Mutating a nanobody against an Azospirillum HNH nuclease domain protein

The target was an HNH nuclease domain-containing protein from Azospirillum.

Target sequence: MSRSKLARRRQRLAKFQDDCCFLCGKPLGIEDGGADAPSTHHFIPLSKGGPCNALTNQVVAHRHCNQMIGDRMPTRKEWRRYLKIMWARGFVDTESDAV

Starting nanobody, numbered sequentially along the chain: QVQLVESGGGLVQAGGSLRLSCAASGITSSILVMGWYRQAPGKERELVAGILVNVGSTYYADSVKGRFTISRDNAKNTVYLQMNSLKPEDTAVYYCAAISKTSSNGFYWGQGTQVTVSS

All structures and binding effects described here were computed, not measured, and would need to be confirmed by experiment.

1. Checked in silico, the nanobody mutation Tyr59 to Trp looked like a wash. In CDR2, the tyrosine had rested against target Trp79, Arg80 and Leu83 and hydrogen-bonded to Arg80. Tryptophan kept the packing without the bond, suggesting that covering this helix mattered more. Nanobody Leu32 also lost contact with target Pro51. The starting design remained the running best.

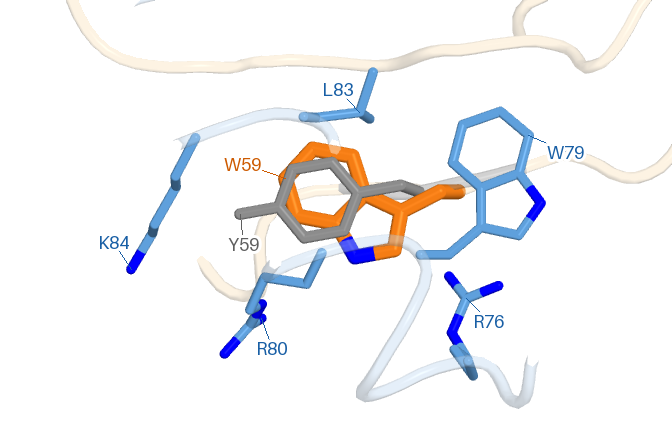
Tyr59 to Trp, with the old side chain gray, the new one orange, and target Arg76, Trp79, Arg80, Leu83 and Lys84 blue. Each close-up shows one of several predicted models, with close polar atoms joined by dashes; the text goes by what most predictions agree on, which may be fewer bonds.

2. The predicted affinity of a mutant combining Ser57 to Arg, Ser100 to Tyr and Ser104 to Thr came out behind the running best. Ser57 in CDR2 had grazed target Trp79; in CDR3, Ser100 had made a backbone hydrogen bond to target Thr56, while Ser104 had no stable partner. The mutant could not be placed reliably, leaving the cause unresolved, and was dropped.

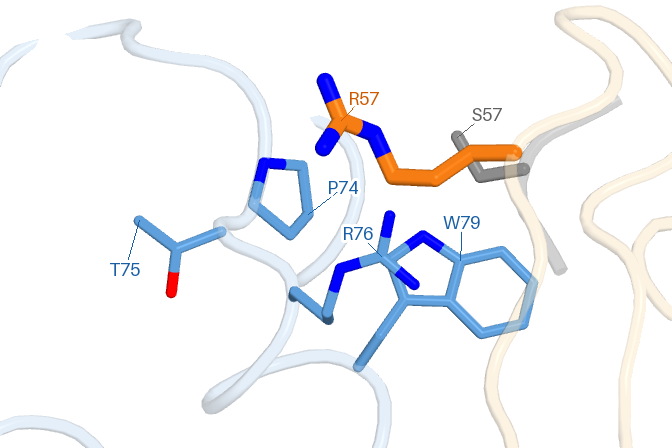
Ser57 to Arg, near target Pro74, Thr75, Arg76 and Trp79.

3. What Gly35 to Phe did to predicted binding was improve it. Lacking a side chain, this CDR1 glycine had made no lasting contact, whereas the new ring reached target Leu83. Burying that hydrophobic surface probably outweighed the loss of packing between framework Trp109 and target Trp87. The mutant became the running best.

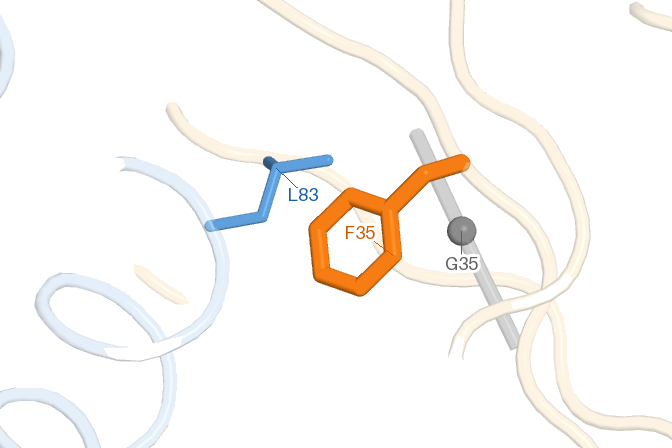
Gly35 to Phe, beside target Leu83.

4. A mutant carrying Gly50 to Leu, Leu52 to Gln and Ser100 to Gly was expected to bind far more weakly than the running best. In CDR2, Leu52 had packed against target Ile44 and Trp79, the latter also brushed by nanobody Gly50. Polarity at 52, crowding at 50 or a looser CDR3 backbone at 100 could each have been responsible. No dependable binding mode emerged, and none was kept.

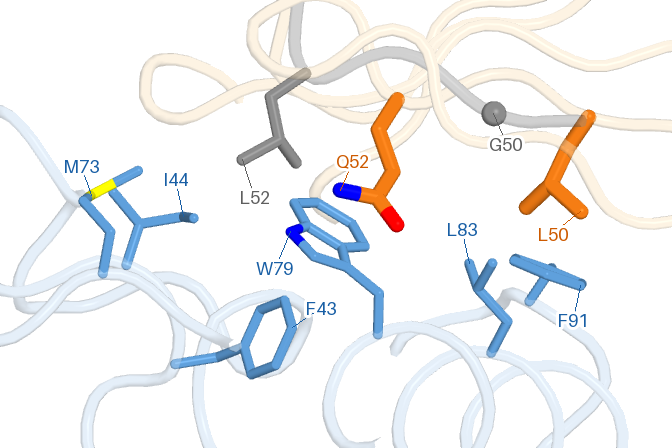
Leu52 to Gln and Gly50 to Leu, with target residues including Phe43, Ile44 and Trp79.

5. All told, the mutant with Ile51 to Leu, Ile99 to Phe and Ser100 to Thr was predicted to bind far more weakly. Ile51 had only skimmed target Trp79, but Ile99 in CDR3 had nestled against target Thr56, Tyr82 and Met86, where a rigid ring may not have fitted. With simultaneous changes and no trustworthy model of the complex, that remained conjecture. The running best stood.

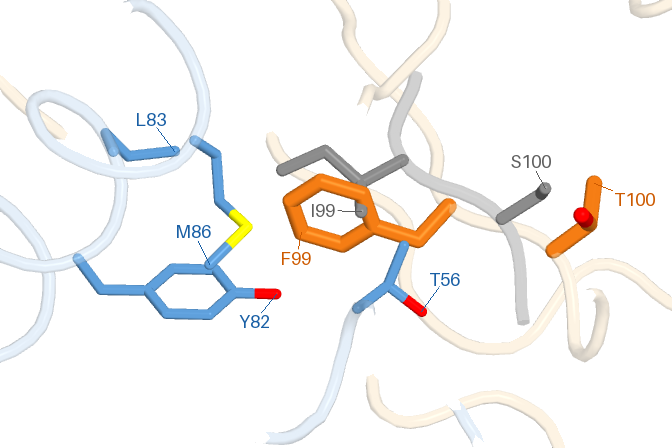
Ile99 to Phe and Ser100 to Thr, near target Thr56, Tyr82, Leu83 and Met86.

6. Checked computationally, Asn54 to Ile looked like an upgrade. The CDR2 asparagine had no steady partner, and isoleucine only lightly touched target Lys48 and Gly49. Meanwhile, nanobody Leu32 and Phe107 lost contact with target Ile44 and Gly90, respectively. These contacts did not readily explain the gain. Ile54 joined Phe35 in the running best.

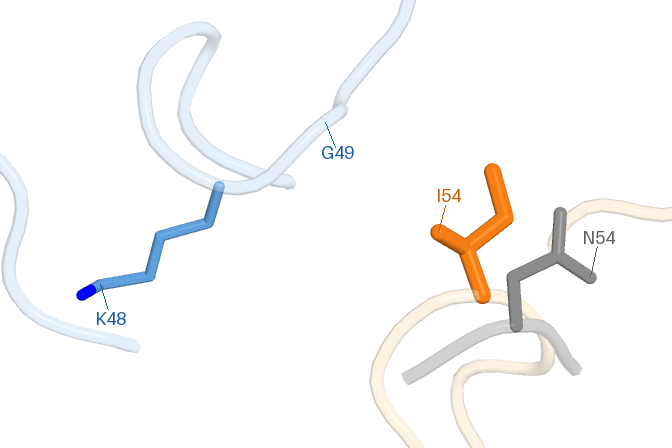
Asn54 to Ile, beside target Lys48 and Gly49.

7. Set against the running best, the computed affinity of the Leu32 to Phe mutant came out behind. The CDR1 leucine had lain against target Pro51, whereas phenylalanine met target Thr56 and Asn57 instead. Giving up the nonpolar proline ring for more polar neighbors was plausibly a poor exchange, and the mutant was set aside.

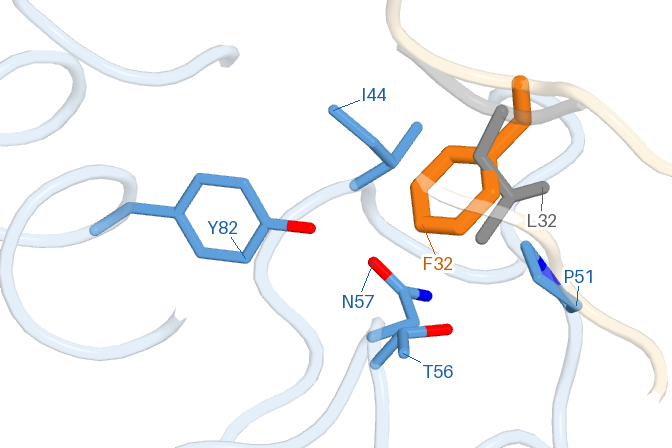
Leu32 to Phe, among target Ile44, Pro51, Thr56, Asn57 and Tyr82.

8. What Tyr59 to Phe did to modelled binding was reduce it sharply. Tyrosine had spanned target Arg76, Trp79 and Arg80, but without its hydroxyl the ring retained only Trp79. Since tryptophan had been tolerated earlier, the position seemed to need an aromatic group with enough reach or polarity to engage arginine too. Tyr59 stayed.

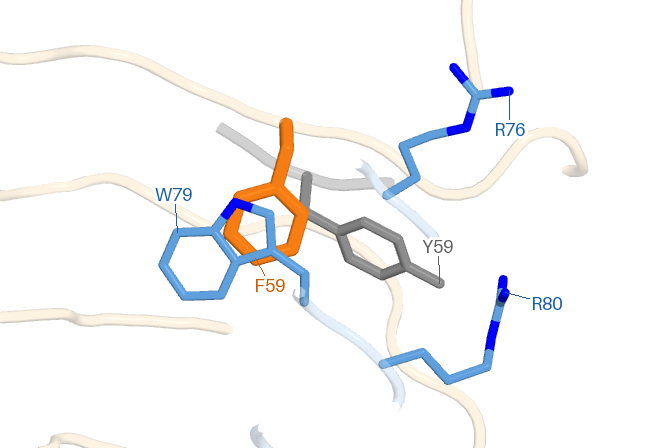
Tyr59 to Phe, facing target Arg76, Trp79 and Arg80.

9. The Lys101 to Arg mutant was expected to bind more weakly than the running best. The CDR3 lysine had packed against target Pro51, while arginine merely brushed target Pro51, Ala54 and Thr56. Framework Trp109 also parted from target Phe91. Charge was conserved, so the broad guanidinium group probably fitted less well than lysine's slender chain. Lys101 was retained.

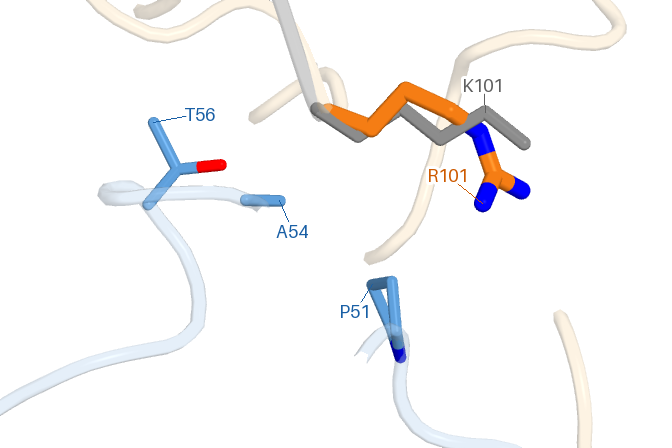
Lys101 to Arg, near target Pro51, Ala54 and Thr56.

10. Taken together, Val33 to Ile, Phe35 to Tyr and Tyr59 to Arg were predicted to weaken binding greatly. The original residues had all leaned on one helical stretch of the target: Val33 on its Trp79, Phe35 on its Leu83, and Tyr59 on its Arg76, Trp79 and Arg80. Those arginines might have repelled the new one, but the mutant's placement was uncertain and no mutation could be singled out. It was discarded.

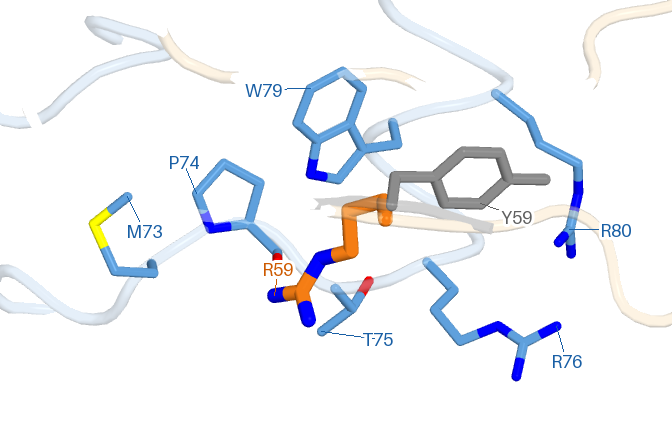
Tyr59 to Arg, laid onto the earlier design's pose near target Arg76, Trp79 and Arg80.

11. Examined in silico, Phe107 to Asp looked like a severe downgrade. The CDR3 ring had rested on target Met86 and Trp87, and the mutant yielded no reliable arrangement. A short, charged carboxylate is costly to strip of water and presumably suited that nonpolar patch poorly. The running best was unchanged.

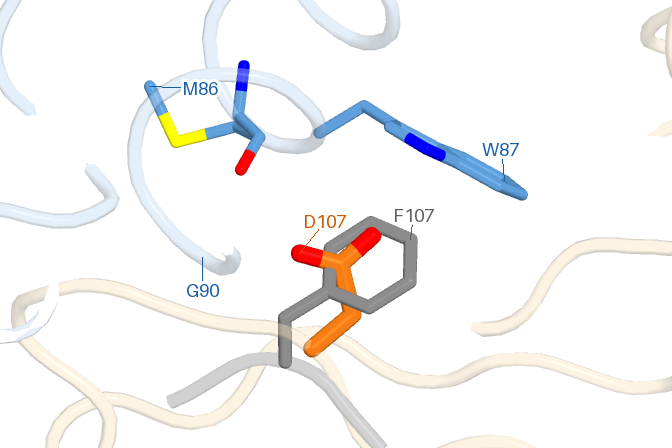
Phe107 to Asp, laid onto the earlier design's pose beside target Met86, Trp87 and Gly90.

12. The predicted affinity of the Phe35 to Gly mutant came out far behind the running best. Restoring glycine removed the packing against target Leu83 and put nothing in its place. This reversal supported the inference from mutant 3, now with Ile54 present, that filling this space was valuable. Phe35 stayed.

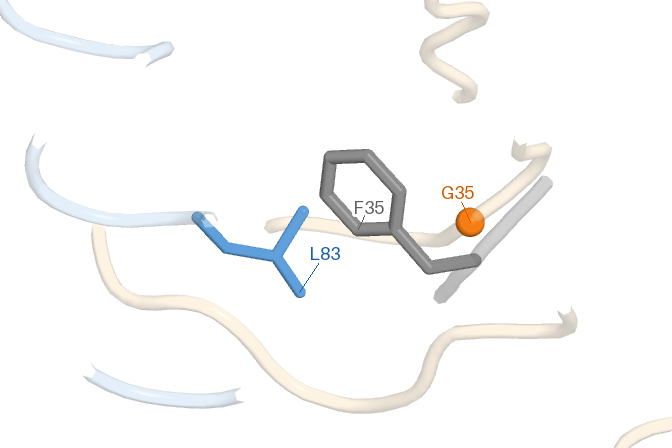
Phe35 to Gly, beside target Leu83.

13. What Ile99 to Met did to computed binding was reduce it greatly. Isoleucine had fitted against target Thr56, Tyr82 and Met86, whereas the mutant had no convincing position on the target. Both side chains are hydrophobic, so the compact, branched shape of isoleucine probably mattered, a reading also consistent with mutant 5. Ile99 was kept.

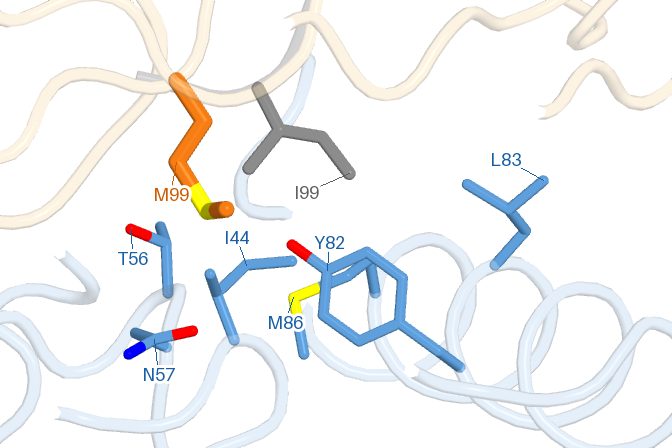
Ile99 to Met, with target residues including Thr56, Tyr82 and Met86.

14. A mutant combining Leu32 to Phe, Ser100 to Asp and Phe107 to Gln was expected to bind far more tightly than the running best. The nanobody shifted, and Phe32 now held target Pro51 along with Ile44, Thr56 and Asn57. Asp100 preserved the backbone hydrogen bond to target Thr56. Position 107 left target Met86 and Trp87 for Val92, its neutral amide hydrogen-bonding to the backbone of target Asp93. In CDR2, Leu52 gained target Phe43, while Ile54 and Val55 gained target Ile44. Framework Tyr37 and Arg45 released target Trp87, and framework Leu47 released target Leu83. Because Phe32 alone had been unfavorable, the benefit presumably depended on one or both accompanying changes and the new orientation. All three mutations entered the running best.

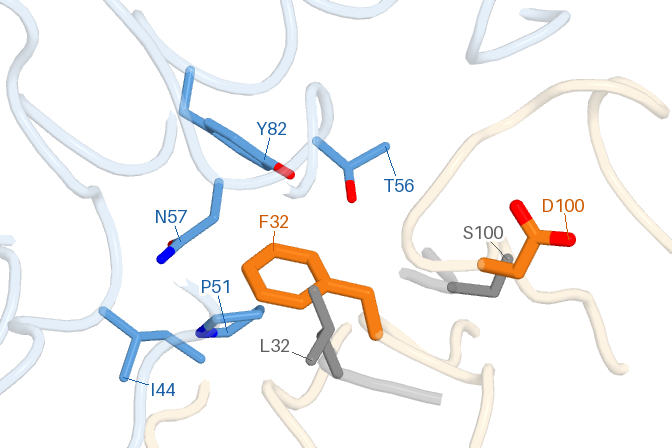
Leu32 to Phe and Ser100 to Asp, among target Ile44, Pro51, Thr56, Asn57 and Tyr82.

15. All told, the mutant with Val33 to Pro, Leu52 to Val and Ser57 to Gly was predicted to bind far more weakly. Each original residue had engaged target Trp79, Val33 and Leu52 through packing and Ser57 through a hydrogen bond. Disrupting that cradle was a likely cause, although no reliable structure was obtained to show it. The mutations were rejected.

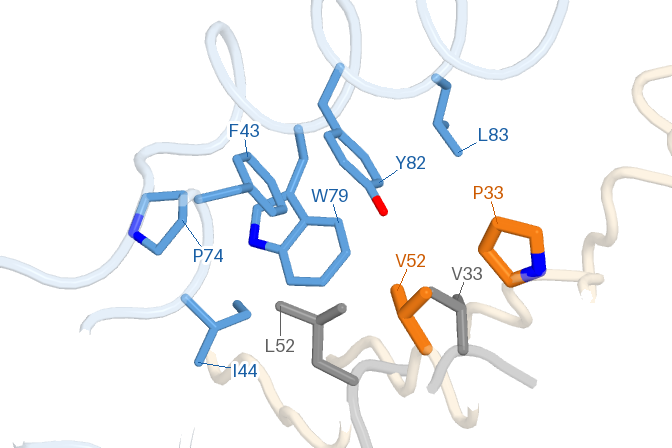
Leu52 to Val and Val33 to Pro, with target residues including Phe43, Ile44 and Trp79.

16. Checked in silico, the combination of Ile31 to Leu, Val53 to Thr and Lys101 to Arg looked like a major downgrade. Positions 31 and 53 had no persistent contacts before or after. Arg101 kept target Pro51 but lost the packing against target Ala54 and the backbone hydrogen bonds with target Leu55 and Thr56. The nanobody moved: its framework regained target Trp87, Val33 traded target Trp79 for Tyr82, and Ile54 and Val55 left target Ile44. Mutant 9 made arginine a suspect without clearing the other changes. The running best stood.

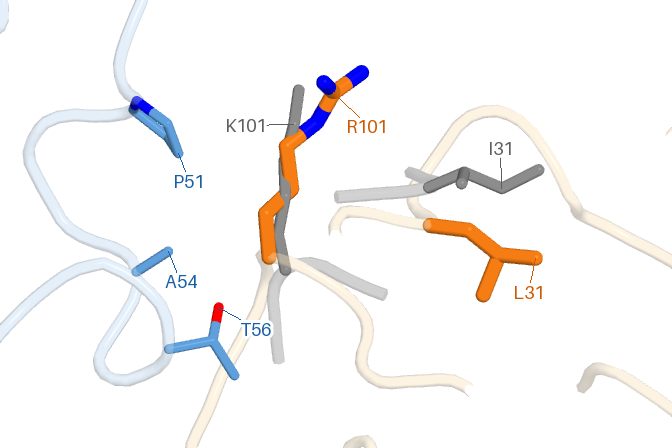
Lys101 to Arg and Ile31 to Leu, with target Pro51, Ala54 and Thr56.

The overall best was mutant 14, which carried Leu32 to Phe, Gly35 to Phe, Asn54 to Ile, Ser100 to Asp and Phe107 to Gln. It was predicted to bind far better than the starting nanobody, and its interface was modelled with confidence.

Final sequence: QVQLVESGGGLVQAGGSLRLSCAASGITSSIFVMFWYRQAPGKERELVAGILVIVGSTYYADSVKGRFTISRDNAKNTVYLQMNSLKPEDTAVYYCAAIDKTSSNGQYWGQGTQVTVSS

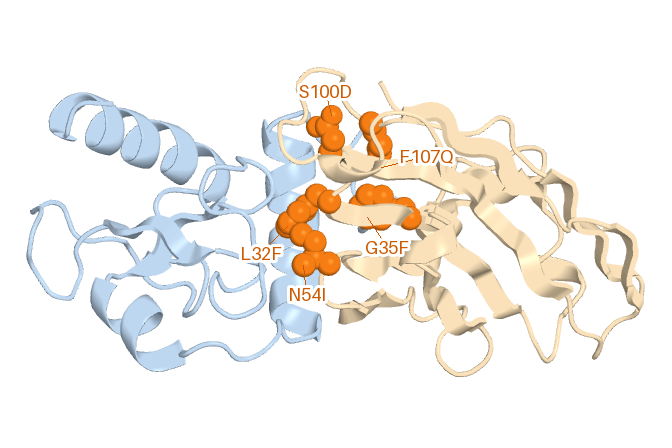
The whole final complex, with the target pale blue, the nanobody pale orange, and side chains that differ from the start as orange spheres.

Against the target's helical surface around Trp79 and Leu83, the predictions favored phenylalanine at nanobody position 35 and tyrosine at 59, where tryptophan was also tolerated in the starting design. Nanobody Val33, Leu52 and Ser57 surrounded target Trp79, and framework Asp62 formed a salt bridge with target Arg76.

Against the target loops bearing Ile44, Pro51 and Thr56, they favored isoleucine at 54, branched isoleucine at 99 and lysine at 101, with backbone hydrogen bonds securing CDR3. Aromatic Phe32, acidic Asp100 and polar Gln107, which reached target Val92 and Asp93, were supported only as a set.

The predictions argued against glycine at 35, phenylalanine at 59, methionine at 99, arginine at 101, aspartate at 107 and phenylalanine introduced alone at 32. Several of these were conservative replacements, suggesting that this target demanded a particular side-chain shape as well as suitable chemistry.